# Designing a minibinder against a ribosomal-protein-alanine N-acetyltransferase

The target is a ribosomal-protein-alanine N-acetyltransferase from Bacteroidota: MLNPNFTPFPVLTTGHLILRRFIDTDASDLFELRSNPDIMRYINRPLAKTPADASALISVIDDLLASNNGITWCISLKNQPKFIGSVGFWRIEKENHRAEIGYLLNPTHQGKGIMQEAVRAVIDFGFDVLKLHSIQANVSPQNTPSISLLERNNFVMEGHFKEDHLHNGRFEDTLIYALLTKK

The starting design is a 68-residue minibinder: SNEAFLERELREAERRYPDDPEVRRLAREAYDAARRDDFEAVARLAREARGNPDMIDAYLDITREFQF

Co-folded model of the target and the binder:
Amino acid sequence: MLNPNFTPFPVLTTGHLILRRFIDTDASDLFELRSNPDIMRYINRPLAKTPADASALISVIDDLLASNNGITWCISLKNQPKFIGSVGFWRIEKENHRAEIGYLLNPTHQGKGIMQEAVRAVIDFGFDVLKLHSIQANVSPQNTPSISLLERNNFVMEGHFKEDHLHNGRFEDTLIYALLTKK
Amino acid sequence: SNEAFLERELREAERRYPDDPEVRRLAREAYDAARRDDFEAVARLAREARGNPDMIDAYLDITREFQF
């Protein structure tokens, strides 16, 4: 069974990014993303209705972090502390050495290789530091940019659940992607 | 909210923990909070669950749609 320890918080530094702990003042930028139905279109998550809903999500992230049950990074550009997105392992299956990755980026920062850079750093942390055996991602078949990102990072589709959930009045599919650690 | 998914996850939590009424109570409360899209209640339940591996397991299964 894995025994992760996220104290002190493992800040990750890349070529252009700092992946840092969430702070309370990130709530307004997080709310901008999580309240927008266009941004959340392919993400089967309830929309935040007030900034307090975003603060509640940060509180969940903090509680999972404090109990070593999950870790989510705030994405910021170097020398610019502003939240522009998030990436992390929201669910860690300690007995199976496996975690589920999730990520979200402000559309004004898309198309610049930012999420690729962030996801690569988090995958490397998962395998090299957490000693995960595998990483899972769930994605809508309609979320072509996310599918391309997963495949670019050598994730392989291992499942296709047909009409397994109701989203925006339609029954929609879920694709299951996985990445195994290198031998 | 996706009530069919939530009901399935609640029943699975109840099946997995037949001898733990506190886990089943937390699972029911997580179901109710998620069904209402009640972010504040979801957050309070994370705090309650985080010290108990069985509670956090049921919590995450039921509140999956609130996680990243």

The site on the target combines a helix running through Asp53, Ala56, Val60, Asp63 and Leu64, a loop containing Arg45 and Pro46, and strands carrying Ser86, Trp90, Arg91 and Glu100. The binder lays its third helix along the target helix, while its fourth helix and C-terminal tail reach the strands and loop.

All structures and binding effects described here are computer predictions, not measurements. Each candidate is made from the current lead, the best design so far, and compared with it.

1. The first candidate combines N2D and L60R. Binder Asn2 grazes target His165 and Leu166, while binder Leu60 packs against target Leu64, Trp90 and Arg91. The calculation strongly disfavors the pair and yields no reliable bound arrangement. Arginine may be a poor fit in a largely nonpolar patch beside another arginine, although the two substitutions cannot be judged separately.

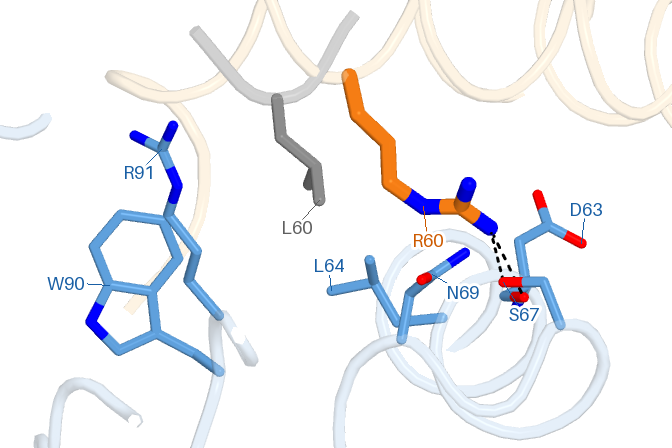
The L60R site with target Leu64, Trp90 and Arg91; in close-ups, the old side chain is gray, the new one orange and target residues blue. Dashes in these pictures mark polar contacts in a single prediction; the text goes by what most predictions agree on, which may be fewer bonds.

2. Next come E40Y and Q67N. Binder Glu40 only brushes target Ala56, and binder Gln67 packs on target Trp90 and makes a backbone hydrogen bond with Arg45. The predicted effect is strongly negative. Asn67 keeps the glutamine's contacts, while Tyr40 lies against target residues Pro46 to Ala48, Asp53 and Leu57, hydrogen bonding to the backbone of Pro46 and Ala48. The binder also docks differently, perhaps because tyrosine claims the patch that binder Phe39 occupies in the lead.

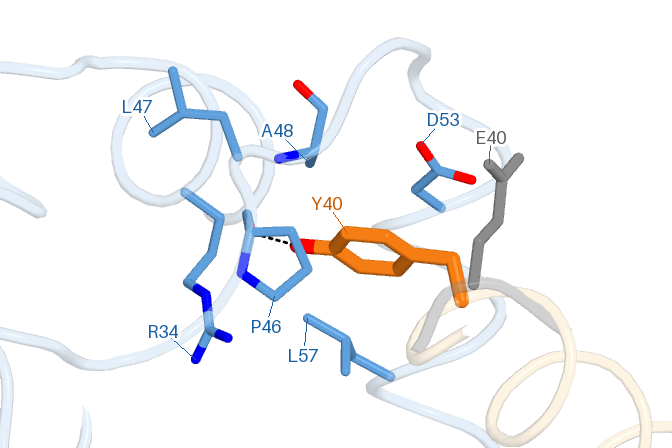
E40Y near target Pro46, Leu47, Ala48, Asp53 and Leu57, with the old binder laid onto the new pose.

3. Q67D alone replaces the binder glutamine that contacts target Arg45 and Trp90. It is heavily disfavored by the calculation, which cannot place the binder with confidence. Aspartate is shorter and charged, and burying it against tryptophan may be costly, but there is no dependable structure to confirm this.

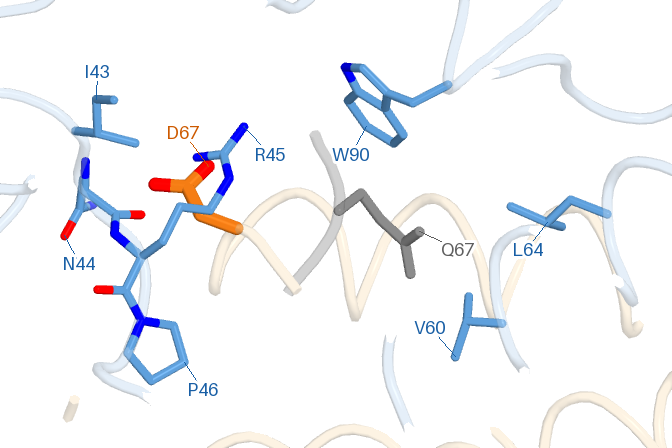
Q67D near target Arg45, Pro46 and Trp90, with the variant laid onto the earlier design's pose.

4. E40V changes the binder glutamate that skims target Ala56. The calculation favors it, and this candidate becomes the current lead. Val40 lightly touches target Ala52 and Ala56, and binder Phe68 gains packing on target Gly88. A small nonpolar side chain plausibly suits these alanines, and it removes a negative charge from the vicinity of target Asp53.

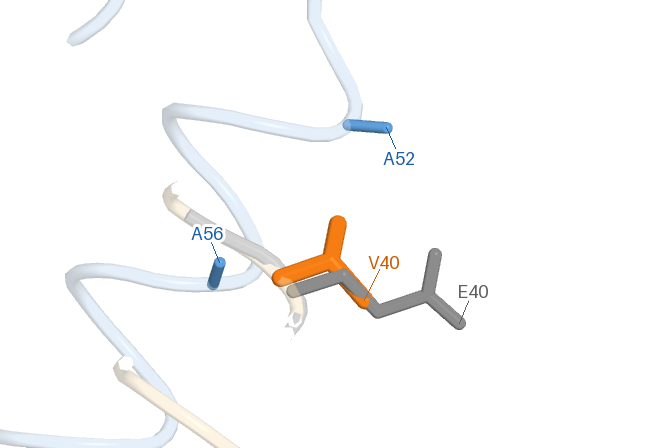
E40V beside target Ala52 and Ala56.

5. V40L is paired with R50Y. Binder Val40 sits lightly on the target alanines, while binder Arg50 packs on target Asp63 and Ser67 and forms a salt bridge with Asp63. Here the predicted effect is large and negative. Leu40 still makes only glancing contact, and Tyr50 packs on target Asp63 and Leu64 without the salt bridge. Binder Ala46 also loses target Val60. The missing charge pair is a likely cause, though leucine may contribute.

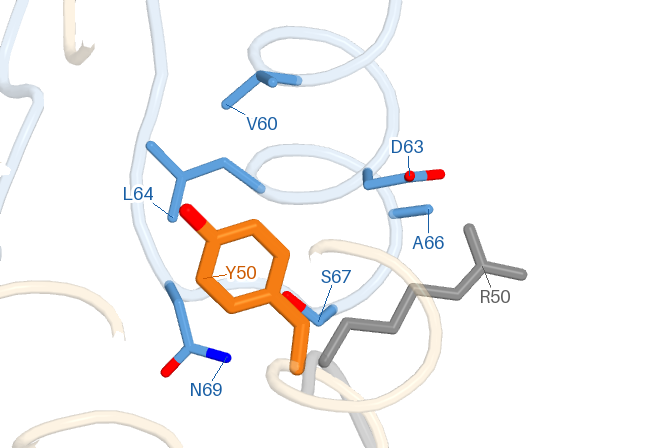
R50Y with target Asp63, Leu64 and Ser67.

6. Q67R returns to the binder glutamine beside target Arg45 and Trp90. This substitution is disfavored by the calculation. Arg67 still packs on Trp90, makes a backbone hydrogen bond with target Arg34 and forms a salt bridge with target Glu100. However, binder Arg64 loses its own bridge to Glu100, and the added positive charge lies near target Arg45. The new bridge thus appears to replace an existing one while adding repulsion.

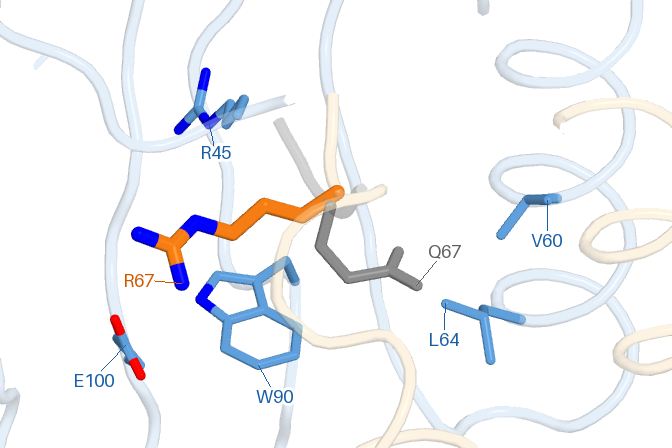
Q67R among target Arg45, Trp90 and Glu100.

7. R64Y replaces the binder arginine that lies on target Trp90 and pairs with Glu100. The predicted effect is sharply negative. Tyr64 keeps the tryptophan contact but cannot form the salt bridge, and binder Ile56 loses its packing on target Leu64. This position seems to need both the packing surface and the charge of arginine.

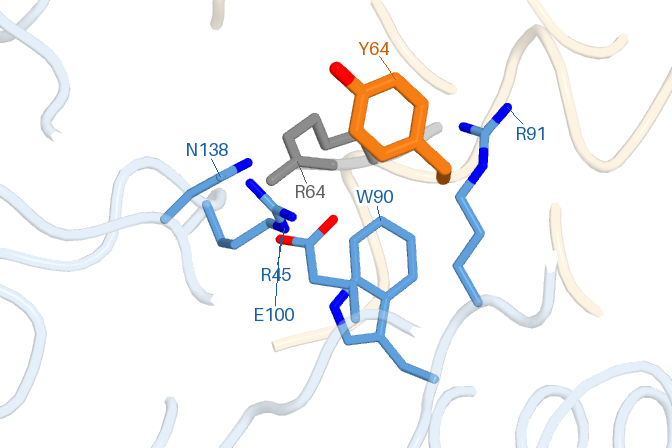
R64Y with target Trp90, Arg91 and Glu100.

8. F68W alters the binder's last residue. In the current lead, Phe68 makes a backbone hydrogen bond with target Arg34 and nestles against strand residues including Thr72, Ser86, Trp90 and Gly102. The calculation disfavors the change by a wide margin. Trp68 keeps target Trp90, Gly102 and Tyr103 but leaves Thr72 and Ser86 for Ile43 and Leu104. The salt bridge from binder Asp57 to target Arg91 and the hydrogen bond from binder Glu65 to target Asn44 both disappear. The larger ring probably cannot sit in the same place, and its shift disturbs other contacts.

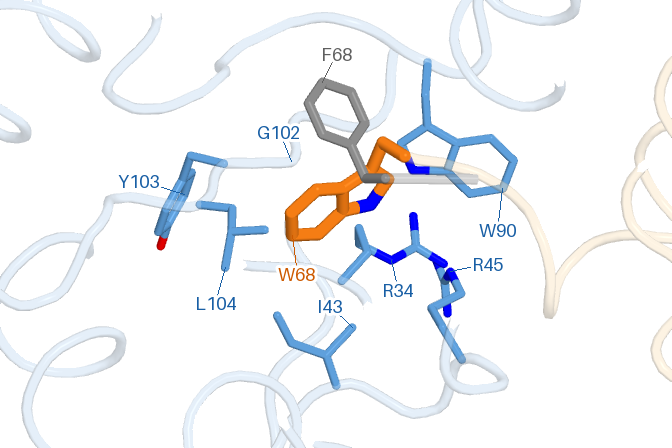
F68W with target Ile43, Trp90, Gly102, Tyr103 and Leu104.

9. This candidate carries G51D and F66M. Binder Gly51 has no persistent target contact, and binder Phe66 packs on target Pro46. The predicted effect is positive, so both substitutions join Val40 in the current lead. Met66 stays on Pro46, and Asp51 just reaches target Ser67. Binder Arg50 gains backbone hydrogen bonds with target Ser67 and Asn69, and binder Glu65 gains packing on target Asn44, though binder Phe68 loses target Gly88. Aspartate may settle the loop after the third helix, or flexible methionine may ease the fit of the tail; neither can be credited alone.

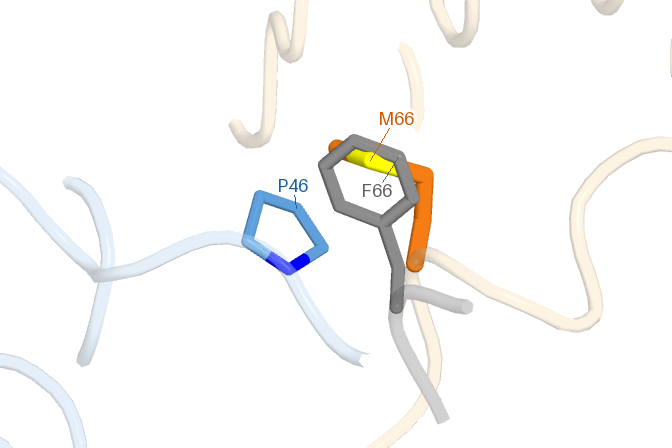
F66M against target Pro46.

10. D51L comes with Y59V. Binder Asp51 and Tyr59 make only faint contact, with target Ser67 and Val60 respectively. The pair is strongly disfavored by the calculation. Neither new residue stays in touch with the target, binder Arg50 loses its backbone hydrogen bond with target Ser67, and binder Ala46 loses target Val60. Such marginal positions may act by shaping the binder itself, for instance because valine is a poor helix former.

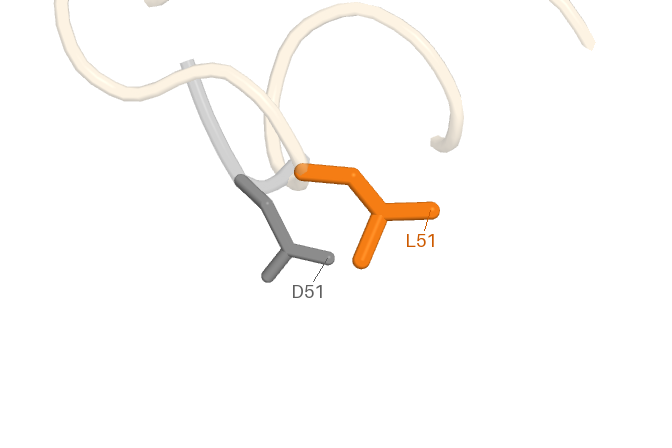
D51L with the old binder laid onto the new pose and no target residue close enough to draw.

11. D37E and F68L are introduced together. Binder Asp37 packs on target Pro46, while binder Phe68 now rests on target Thr72, Ser86, Trp90 and Gly102 and makes a backbone hydrogen bond with Arg45. The predicted effect is negative. Glu37 keeps Pro46 and adds a backbone hydrogen bond with target Lys49, but Leu68 leaves the strands for target Leu30, Arg34 and Ile61. Losing the flat ring's fit is the likelier explanation, although the pairing leaves this uncertain.

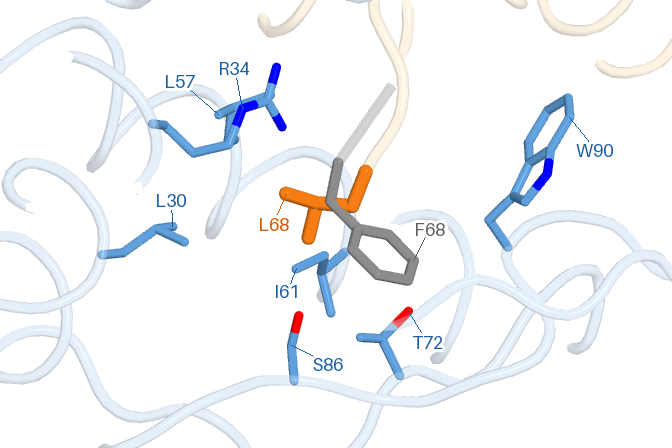
F68L with target Leu30, Arg34, Ile61, Thr72, Ser86 and Trp90.

12. D57Y replaces a binder aspartate that forms a salt bridge with target Arg91. The calculation weighs heavily against it. Tyr57 finds no lasting contact, binder Leu60 loses its packing on Arg91, and binder Arg64 now lies close to that like charge. The aspartate probably both attracts Arg91 and holds it in a useful position.

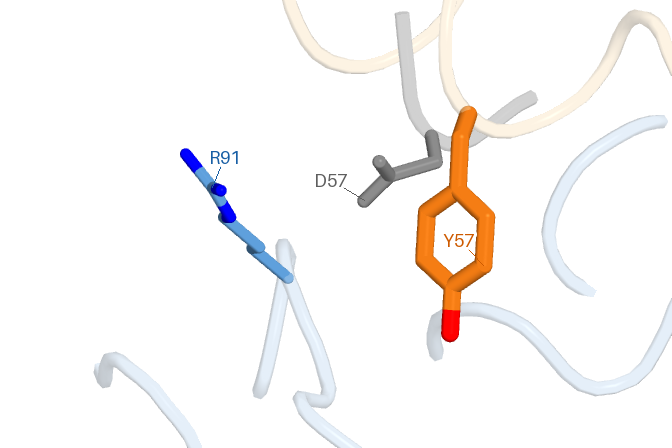
D57Y and target Arg91.

13. V40I and A43K both fall in the binder's third helix. Val40 grazes target Ala52, Asp53 and Ala56, and Ala43 packs on Ala56. The predicted effect is severely negative, and no trustworthy complex emerges. The two helices may lie too close for a long, charged lysine, but a contribution from isoleucine cannot be excluded.

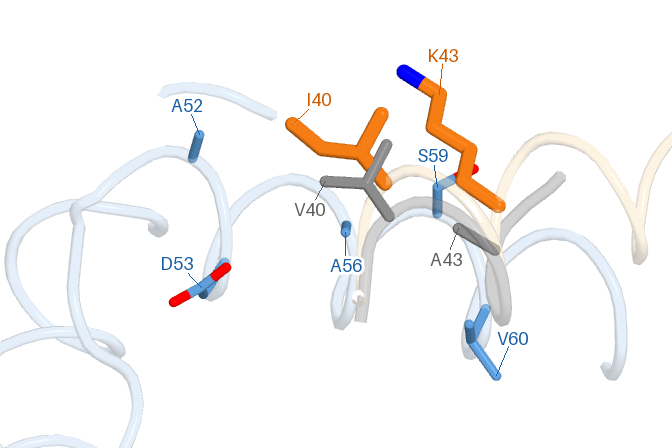
A43K and V40I facing target Ala52, Asp53, Ala56, Ser59 and Val60.

14. L60P changes the binder leucine that sits among target Leu64, Trp90 and Arg91. It is strongly disfavored by the calculation, leaving the docking uncertain. Proline lacks the backbone NH that a helix needs, so it likely distorts the fourth helix as well as removing the leucine's packing.

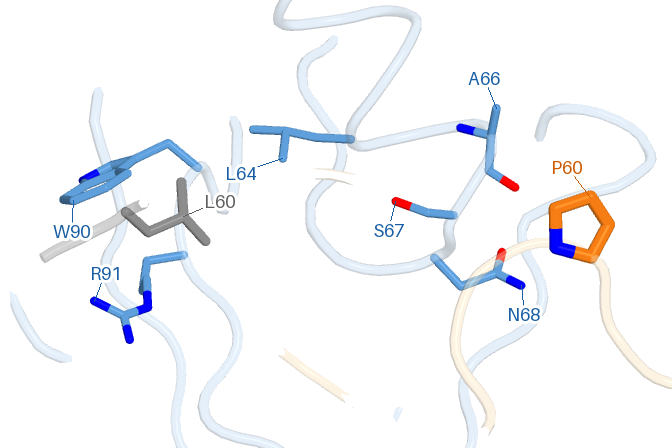
L60P near target Leu64, Trp90 and Arg91, with the variant laid onto the earlier design's pose.

15. R50F is combined with D61L. Binder Arg50 pairs with target Asp63 and makes backbone hydrogen bonds with Ser67 and Asn69, while binder Asp61 pairs with target Arg91. The predicted effect is large and negative. Phe50 packs on target Ala66 and Ser67, and Leu61 scarcely reaches Arg91. Both salt bridges are gone, as are binder Asp57's bridge to Arg91 and binder Leu60's packing on target Trp90. Nonpolar contact apparently cannot replace this charge pairing, though each substitution's share is unknown.

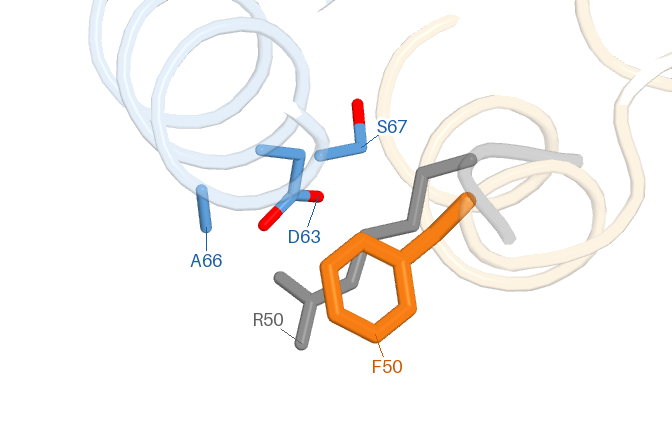
R50F with target Asp63, Ala66 and Ser67.

The best design overall is candidate 9, carrying E40V, G51D and F66M. The calculation favors it strongly over the start and models its interface with confidence.

Its sequence is: SNEAFLERELREAERRYPDDPEVRRLAREAYDAARRDDFVAVARLAREARDNPDMIDAYLDITREMQF

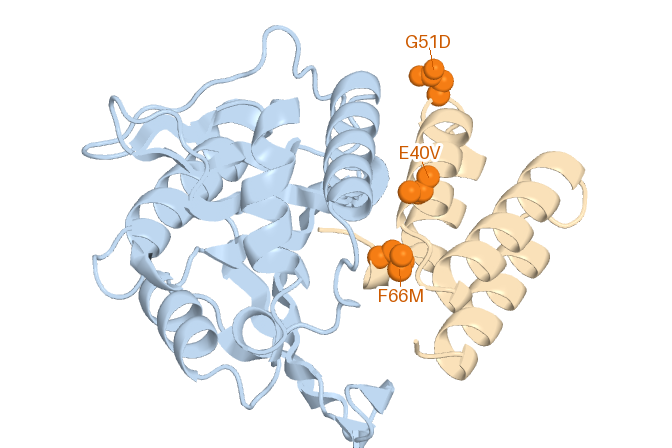
The final complex, with the target pale blue, the binder pale orange and side chains that differ from the start as orange spheres.

For this target, the predictions favor nonpolar packing flanked by matched charges. Along the target helix, the modelled interface uses binder Phe39 against Pro46 and Leu57, small side chains at binder positions 40, 43 and 46 facing Ala56 and Val60, and binder Arg47 and Arg50 paired with Asp63. Binder Ile56 and Leu60 cover target Leu64, with Leu60 also reaching Trp90. Target Arg91 is best met by acids at binder positions 57 and 61, and target Glu100 by binder Arg64. At the binder's C-terminus, the predictions favor neutral Gln67 against target Trp90 and Phe68 on the strands. Binder Asp51 and Met66 are supported only as a pair.

The predictions argue against trading salt bridges for aromatic or aliphatic packing, putting a charge at binder position 67, breaking the fourth helix or resizing the terminal ring. With less certainty, they also discourage bulkier side chains at binder positions 40 and 43 and a charge at 60.